On the transcriptional regulator TrmB from Nitrososphaeria, the binder covers a mostly helical surface. Exposed hydrophobic side chains lie there among polar ones, next to a loop bearing two phenylalanines. The binder is a 94-residue miniprotein that meets this surface mainly with its second helix. All structures and outcomes here are predictions, with no measured affinities behind them.

Target sequence: MDENTELTLIKNRPLERIFRNNIARVIDFLIINQQFNFTTAEISKSSEIPLRTVQRIIPQLVQNKIVIENKYKGKMKNYELNRNSKLVEILRLYSIETVNVFIEEALDEKRTRALISNSKLARIHPSTTVN

Starting binder: SKKEKEAEKAVKRIKKKIKDFKKEIKKRRKKKQSKEERVKLNEKFFELFIETRSISAIYGLSEEAKSDLAGLMKELEEELKKLGNNKVLFDLFN

The two are predicted to dock like this:
């Protein structure tokens, strides 16, 4: 149960699966929602990260040109993924490849378990044809 | 065989999820959607994308079955694009 819950929780957060930190979780959220702008409060709520932590993370991402800061009404600021950044494009590709790697690892684990289980049976069933 | 029957049930279930979500998107397109609502649609699409790929790998689906599911996901993505939910990750695999 806990293993299945962890897999489910990480499904939408491929970068966090690898890097296991809040910076990765923020980037995961922004990649999925790259057409929108968000306040730090909105990012905090959606990513389930304390607001103070998001407020510390976002300036770092802006400085590295991964996130764009937009001045909104008065003192309010909105943030969006910098879709013109090469770093962002690489992060998007990395996220997709992380999904592929996870699926391939699960498949390899399944094959390994089957090989171990069959090692003592030595092909007991004459018919090995499966569709 | 039991594994083939399980695969058929899993494929049928995920196809239904994709088609139901597509109907939901079409209904939502007729009304203005808040940002929060559109964010949830993006998350649901990404979950379905991952689930579809997982089912294909776990059950070792034929190339025909994988292509069929990919086509449904592309149709779903096109419906999302009509809502202005561009830049879903799915296109990068095709």
């Amino acid at each position: 149960m806990d293993e299945n819950t962890e897999l489910t929780l990480i499904k939408n957060r491929p970068l966090e699966r690898i890097f296991r930190n809040n910076i990765a979780r923020v980037i995961d959220f922004l990649i999925i929602n790259q057409q929108f702008n968000f306040t730090t409060a909105e990012i905090s709520k959606s990513s389930e990260i304390p607001l103070r932590t998001v407020q510390r993370i976002i300036p770092q991402l802006v400085q590295n040109k991964i996130v764009i800061e937009n001045k909104y009404k008065g003192k309010m600021k909105n943030y969006e993924l910098n879709r013109n950044s090469k770093l962002v494009e690489i992060l998007r590709l990395y996220s997709i490849e992380t999904v592929n790697v996870f699926i391939e690892e699960a498949l390899d684990e399944k094959r390994t378990r089957a090989l171990i289980s069959n090692s003592k049976l030595a092909r007991i069933h004459p018919s090995t044809t499966v569709n | 065989s039991k594994k083939e029957k399980e695969a058929e049930k899993a494929v049928k279930r995920i196809k239904k999820k994709i088609k139901d979500f597509k109907k939901e998107i079409k209904k939502r397109r007729k009304k203005k959607q808040s940002k929060e609502e559109r964010v949830k649609l993006n998350e649901k699409f990404f979950e379905l994308f991952i689930e579809t790929r997982s089912i294909s790998a776990i059950y070792g689906l034929s190339e025909e079955a994988k292509s069929d599911l990919a086509g449904l996901m592309k149709e779903l993505e096109e419906e999302l694009k009509k809502l202005g939910n561009n830049k879903v990750l799915f296109d990068l695999f095709n």

Each candidate adds a few swaps to the running best, initially the starting binder, and is compared with it. Swaps are always in the binder, and the residues they are said to touch are always the target's.

The first candidate is N42Q/N85H/K87Y. Binder N42 hydrogen-bonds to target N33 and the I32 backbone, N85 grazes Q35, and K87 bonds through its backbone to Q34. The combination is predicted to be neutral and is not kept. Q42 retains the I32 bond but exchanges N33 for Q35, H85 engages Q35 and F36, and Y87 loses the Q34 bond. Gains and losses may simply cancel.

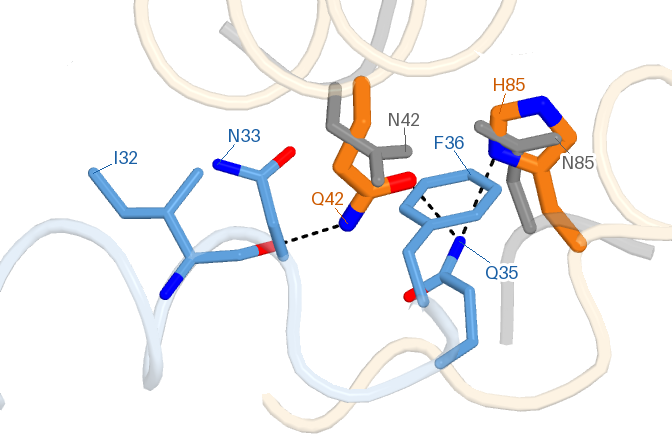
N42Q and N85H beside target I32, N33, Q35 and F36, with old side chains gray, new ones orange and target residues blue. These views use one predicted model apiece and draw its polar contacts as dashes; the description keeps to bonds found in a majority of the models.

In F46K/S54A/N86E/F93H, binder F46 starts out resting on target K11, P14 and I32. S54 and N86 only brush I103 and Q35, respectively, and F93 has no steady partner. Predicted affinity is lower, and no reliable binding geometry emerges. A plausible cause is the charged lysine replacing a ring on a largely nonpolar patch.

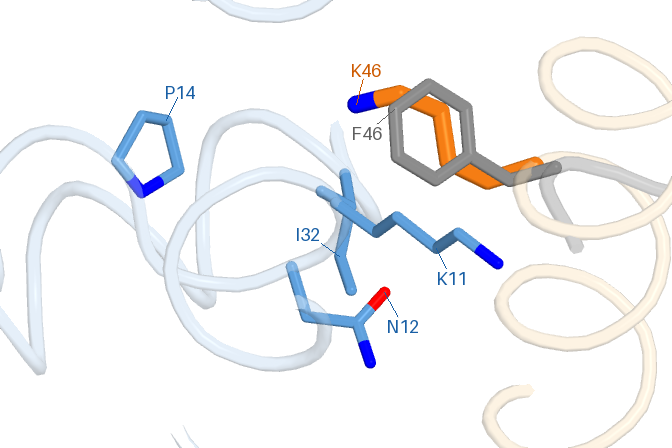
F46K with target K11, N12, P14 and I32.

R38K/G84H changes an arginine lying against target F36 and a glycine at the edge of Q35. This pair is predicted to boost binding and becomes the running best. K38 still lies on F36, while H84, on the third helix, settles against Q35 and F36. Giving position 84 a side chain probably helps enclose the target's loop, although neither swap is tested alone.

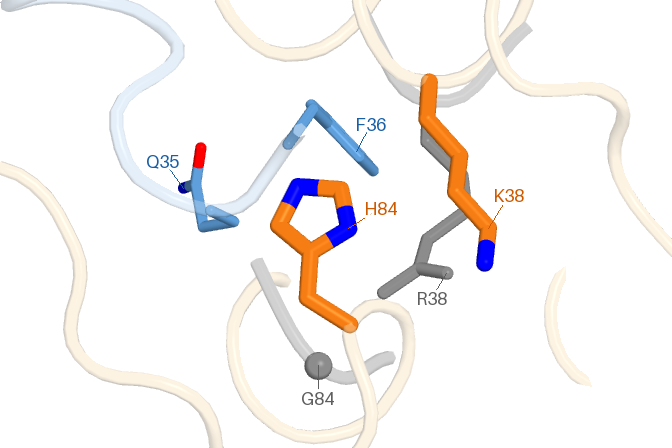
G84H and R38K around target Q35 and F36.

I50V/L92V trims binder I50, which contacts target K11 and V99, and L92, which now just skims I96. Predicted affinity is essentially unchanged, so the running best stays. V50 lets go of K11 but holds V99, suggesting that the extra carbon of isoleucine is dispensable.

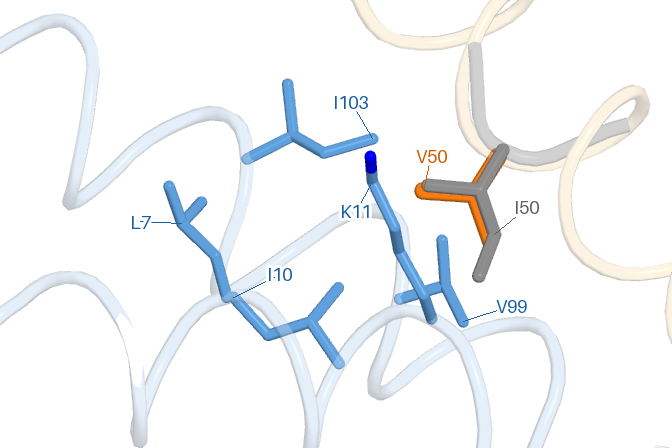
I50V among target L7, I10, K11, V99 and I103.

Next comes K35Q/A57Q. Binder K35 lies across target F36 and F38, bonds to the N37 backbone and forms a salt bridge with E42; A57 hardly reaches I103 and L107. The candidate underperforms in silico. Q35 in the binder keeps the backbone bond and F38, but leaves F36 and offers E42 only a hydrogen bond, while Q57 adds little. Lysine likely suits this site because its carbon chain covers the rings and its tip supplies a charge.

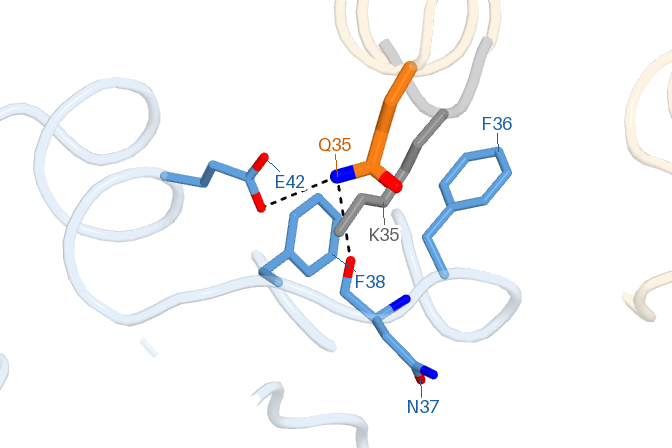
K35Q with target F36, N37, F38 and E42.

E43Y/R53D/L89E alters a glancing contact with target I32, the hydrogen bond from R53 to N100, and the packing of L89 on Q35. It is predicted to be strongly deleterious, and the binder cannot be placed with confidence. The short aspartate may fail to reach N100, but any of these swaps could be responsible.

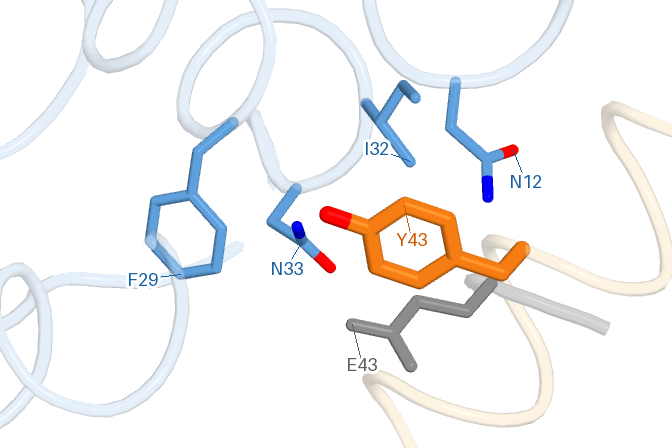
E43Y near target N12, F29, I32 and N33.

E43T/F46L/L89M/L92I replaces the ring on target K11, P14 and I32, along with E43 near I32, L89 on Q35 and L92 near I96. The result is expected to be a weaker binder. L46 retains only I32 and M89 loosens from Q35, although I92 now packs against I96. Leucine is hydrophobic but seems too small to span the patch that phenylalanine covers.

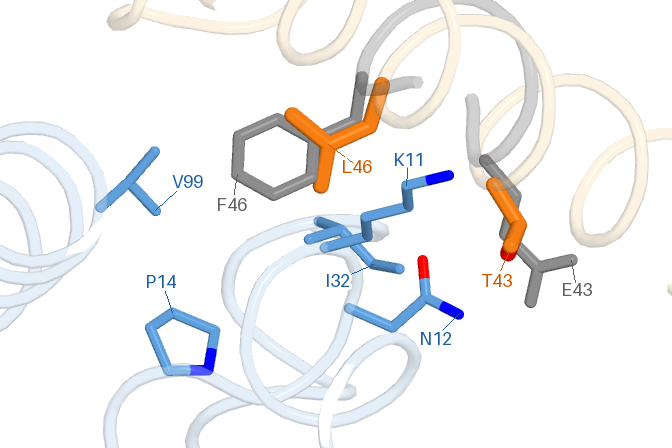
F46L and E43T facing target K11, N12, P14, I32 and V99.

E47N/F49W/A57V involves residues with only faint contacts: E47 with target K11 and N12, F49 with I96, and A57 with I103 and L107. It outperforms in silico and takes over as the running best. N47 now leans on K11, W49 on V99 and V57 on I103, although binder F46 slips off P14. The larger nonpolar side chains at 49 and 57 plausibly fill space along the target's hydrophobic helix face.

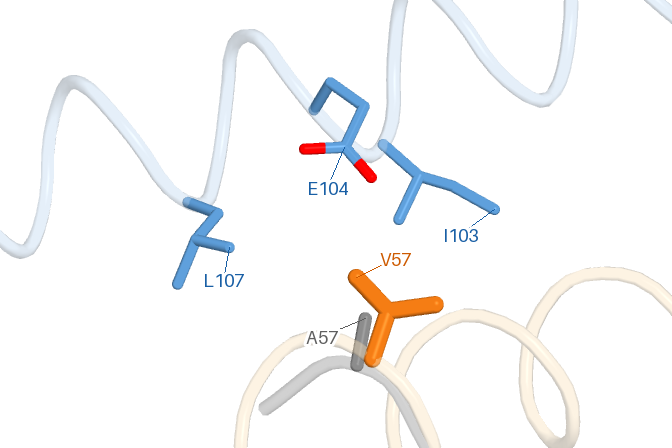
A57V opposite target I103, E104 and L107.

In K2E/E43Q/I50V/L92H, K2 and L92 have no steady partners, E43 grazes target N12 and I32, and I50 touches K11 and V99. The set is predicted to be beneficial and is carried forward. Q43 packs on I32 and V50 keeps V99, while binder F46 regains P14 and N47 bonds to N12. E2 and H92 stay out of contact. Since I50V was earlier part of a neutral pair, an uncharged residue beside I32 is a reasonable, unproven explanation.

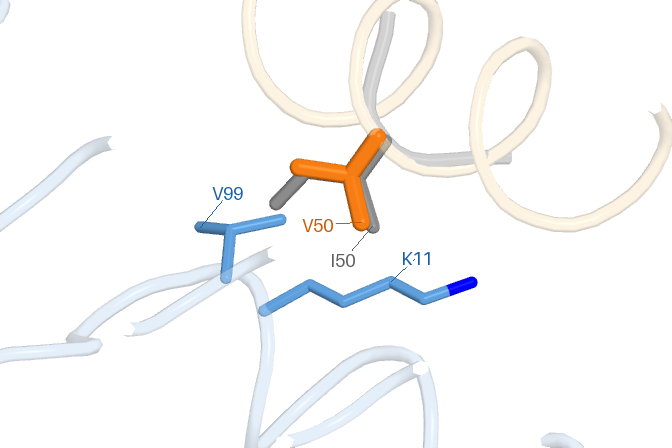
I50V with target K11 and V99.

N42A/N47S/W49R changes N42, now bonded to target N33, Q35 and the I32 backbone, as well as N47, bonded to N12, and W49, resting on V99. Predicted affinity is much lower, with no trustworthy model of the complex. Alanine has no side-chain group for hydrogen bonding, serine is shorter than asparagine, and arginine brings charge to a nonpolar contact. Each could contribute.

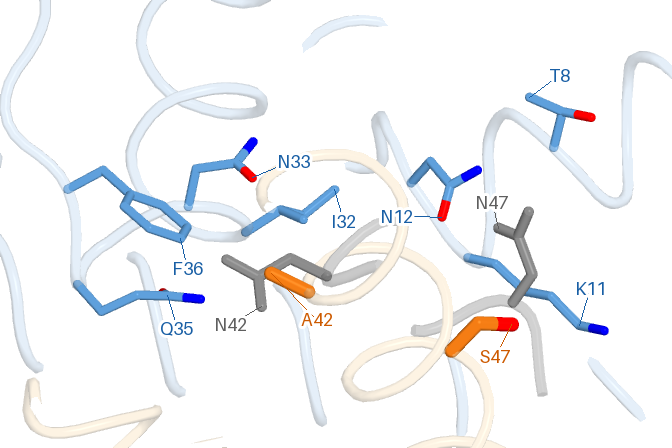
N42A and N47S amid target T8, K11, N12, I32, N33, Q35 and F36.

V39M/S54H/L89Y takes in V39, nestled against target F29, N33 and F38, plus S54 on I103 and L89, which by now has no steady contact. These swaps are predicted to diminish binding. M39 additionally reaches F36 and H54 stays on I103, but binder E36 loses its salt bridge to target K45, and Q43 leaves I32. The longer methionine may nudge neighboring residues away from their partners.

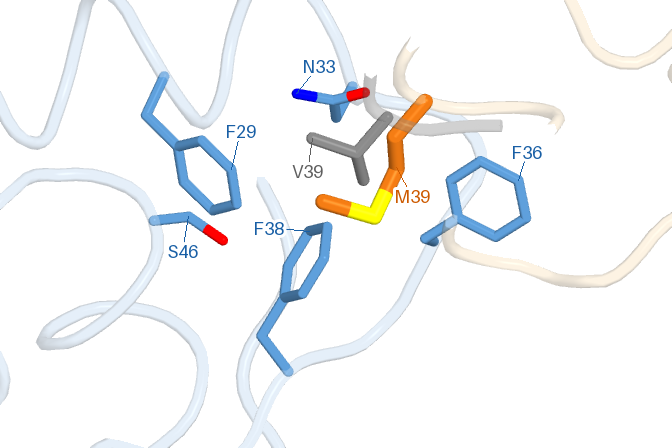
V39M against target F29, N33, F36, F38 and S46.

V39M/K87Q/L89Y repeats the swaps at 39 and 89, leaves S54 alone and changes K87, currently without a partner. It too is expected to bind more weakly. Y89 now packs on target I31, I32 and Q34, yet the salt bridge to K45 is again absent. Suspicion falls on the shared swaps, and added contacts evidently need not improve a prediction.

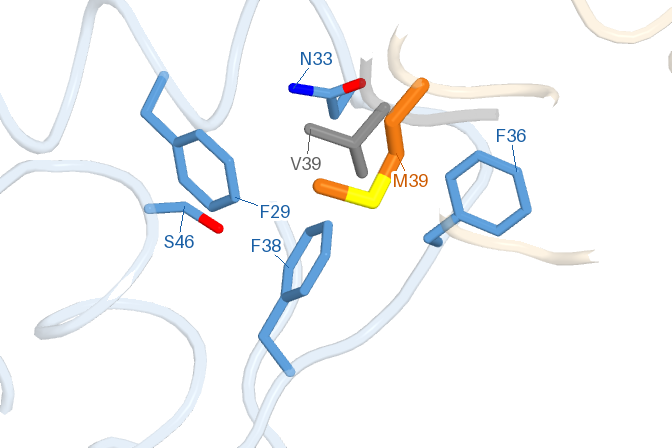
V39M with target F29, N33, F36, F38 and S46 around it.

V39E/E51N/V57A/I58W changes the valine by target F29, N33 and F38, the unengaged E51, V57 on I103 and I58 on K110. It underperforms badly in silico. E39 sits among the phenylalanines, A57 nearly loses I103, and W58 extends to L107. Shielding a carboxylate from water among aromatic rings is probably costly, and the shrunken side chain at 57 may add to that.

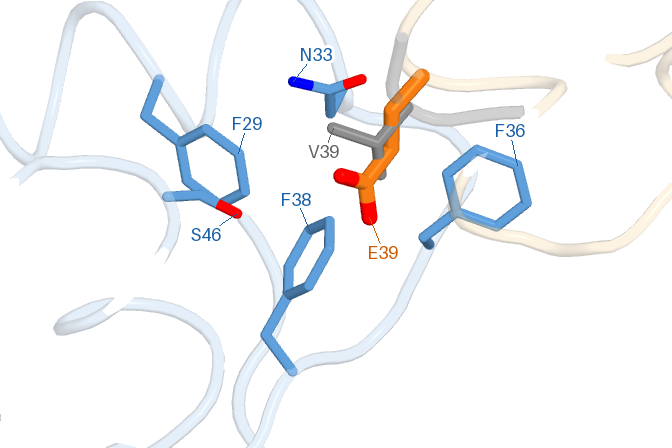
V39E beside target F29, N33, F36, F38 and S46.

With F46Y/V57S/H84N, the outgoing residues are F46 on target N12, P14 and I32, V57 on I103, and H84 on F36. A much weaker binder is expected. The binder shifts: Y46 keeps only I32, S57 abandons I103 and W49 comes off V99, though N84 still meets F36. Hydroxyl groups at these largely nonpolar contacts may be poorly accommodated.

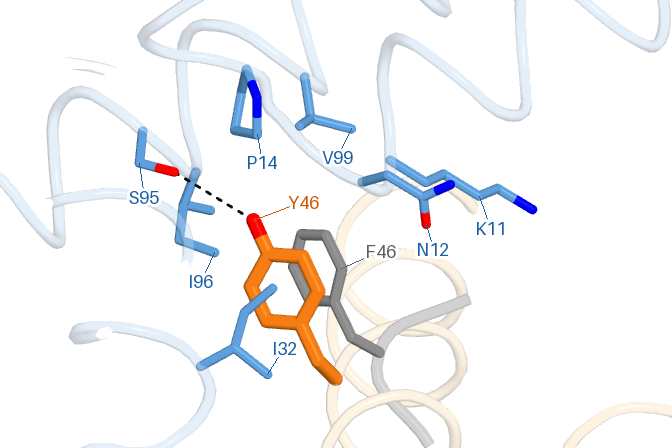
F46Y with target K11, N12, P14, I32, S95, I96 and V99.

E36A/Q43E/F46P/R53G targets the salt bridge to target K45, the Q43 contact with I32, the F46 patch and the bond to N100. It is predicted to diminish binding sharply, and no dependable placement is found. Besides removing contacting side chains, it puts proline and glycine into the second helix, where both are likely to be destabilizing.

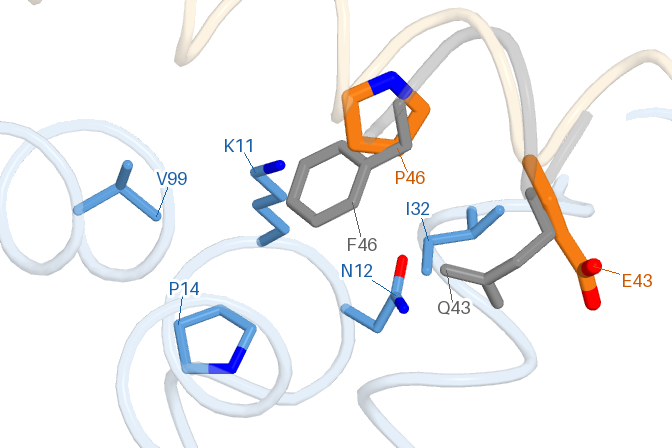
F46P and Q43E near target K11, N12, P14, I32 and V99.

K35N/V39I/Q43L replaces the lysine spanning target F36, N37, F38 and E42, the valine by F29, N33 and F38, and the glutamine on I32. Predicted affinity falls steeply. N35 scarcely reaches E42, L43 turns to N12, and binder N42 loses its bond to the I32 backbone. I39 keeps valine's partners, so the short asparagine at 35 is the more obvious suspect.

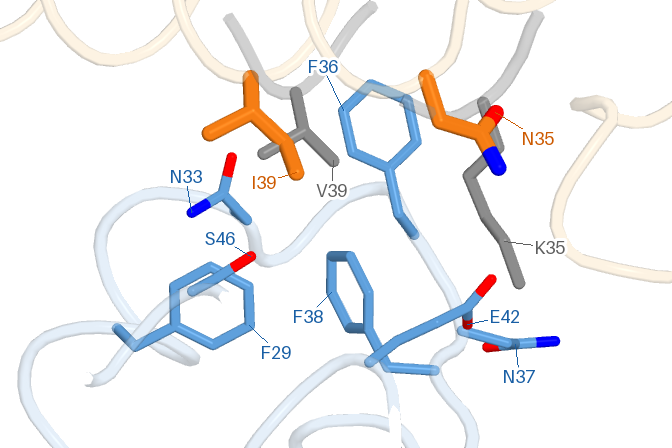
V39I and K35N with target F29, N33, F36, N37, F38, E42 and S46.

In K38H/V50I/S54N/V57A, K38 begins on target F36, V50 on V99, and both S54 and V57 on I103. The combination is predicted to be deleterious. H38 and N54 keep their partners, but the binder moves, I50 meets K11 instead of V99, and A57 only skims I103 and L107. Isoleucine at 50 served earlier designs, so the thinner packing at 57 may matter more.

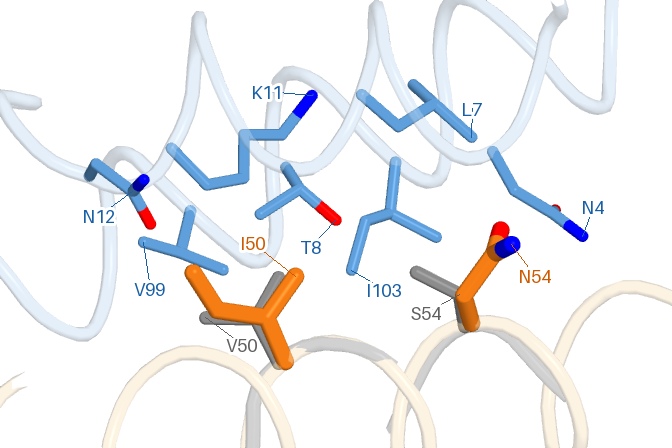
V50I and S54N among target N4, L7, T8, K11, N12, V99 and I103.

N42F/Q43E/V50L/E51D changes the asparagine bonded to target I32, N33 and Q35, together with Q43 on I32, V50 on V99 and the free E51. This is expected to be a far weaker binder. In a displaced complex, F42 packs on Q35 and F36, E43 bonds to N33, L50 spreads to K11 and I96, and D51 pairs with K11. These gains apparently cannot offset the lost bonds at 42 and binder V39's departure from F29 and N33.

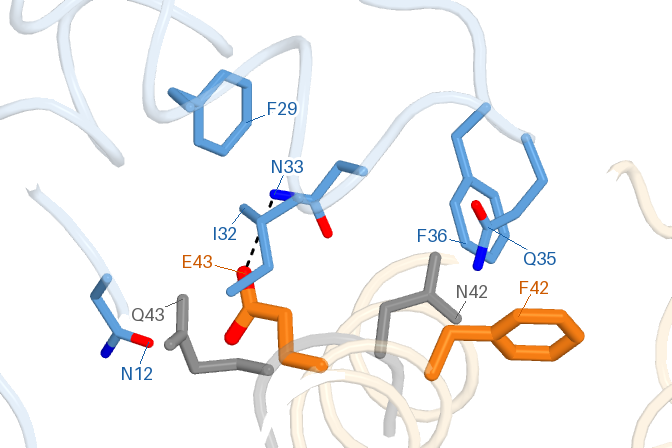
Q43E and N42F beside target N12, F29, I32, N33, Q35 and F36.

V39L/F46L/E51Q revisits V39 against target F29, N33 and F38, F46 against N12, P14 and I32, and the unengaged E51. The swaps are predicted to be highly deleterious. L39 adds F36, L46 again holds only I32, and Q51 touches nothing steadily. Even chemically conservative swaps seem to disturb the fit at 39 and 46, though their shares cannot be separated.

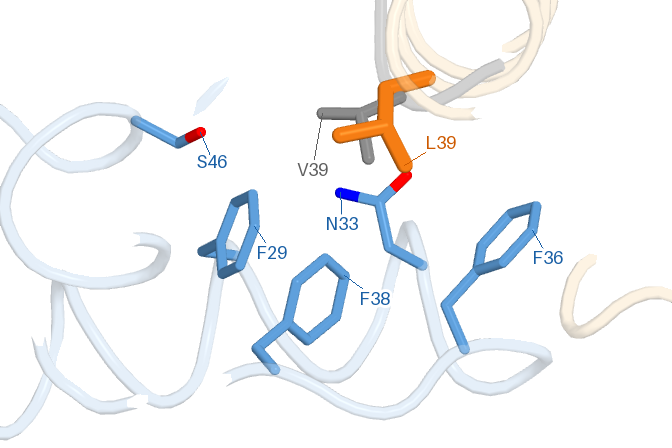
V39L with target F29, N33, F36, F38 and S46.

The best design overall accumulates R38K/G84H, E47N/F49W/A57V and K2E/E43Q/I50V/L92H. Its modelled interface is confident, and its predicted affinity is far higher than that of the starting binder.

Final binder: SEKEKEAEKAVKRIKKKIKDFKKEIKKRRKKKQSKEEKVKLNQKFFNLWVETRSISVIYGLSEEAKSDLAGLMKELEEELKKLHNNKVLFDHFN

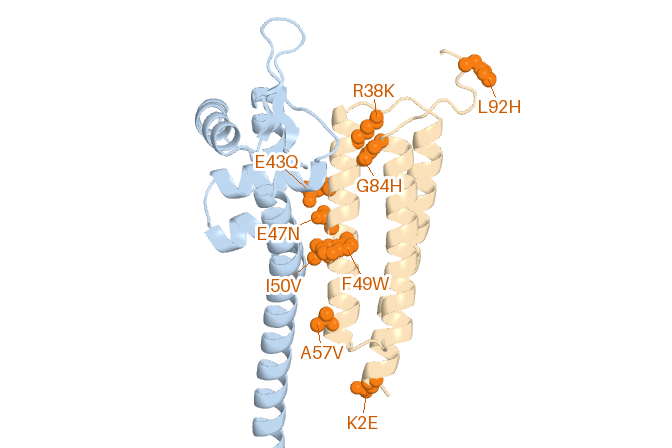
The whole final complex, with the target pale blue, the binder pale orange and side chains that differ from the start as orange spheres.

Around the target's phenylalanine loop, the predictions favor a long, positive side chain at binder position 35 to cover F36 and F38 and pair with E42. They also favor a compact valine at 39, an amide at 42 to bond with the I32 backbone, and K38 and H84 against F36. Binder E36 adds a salt bridge to target K45.

In the middle of the site, they favor phenylalanine at 46 over target N12, P14 and I32, flanked by uncharged Q43 and N47. Along the target helix carrying V99 and I103, the preferred binder residues are tryptophan at 49 and valine at 50 and 57, with R53 bonding to target N100.

Because swaps always came in groups, each preference is an inference. The predictions argue against larger or charged residues at 39, any tested replacement for F46, shorter side chains at 35 or 53, nonpolar ones at 42, small or polar ones at 57, and proline or glycine in the second helix. They favor firming up faint contacts while leaving the established anchors in place.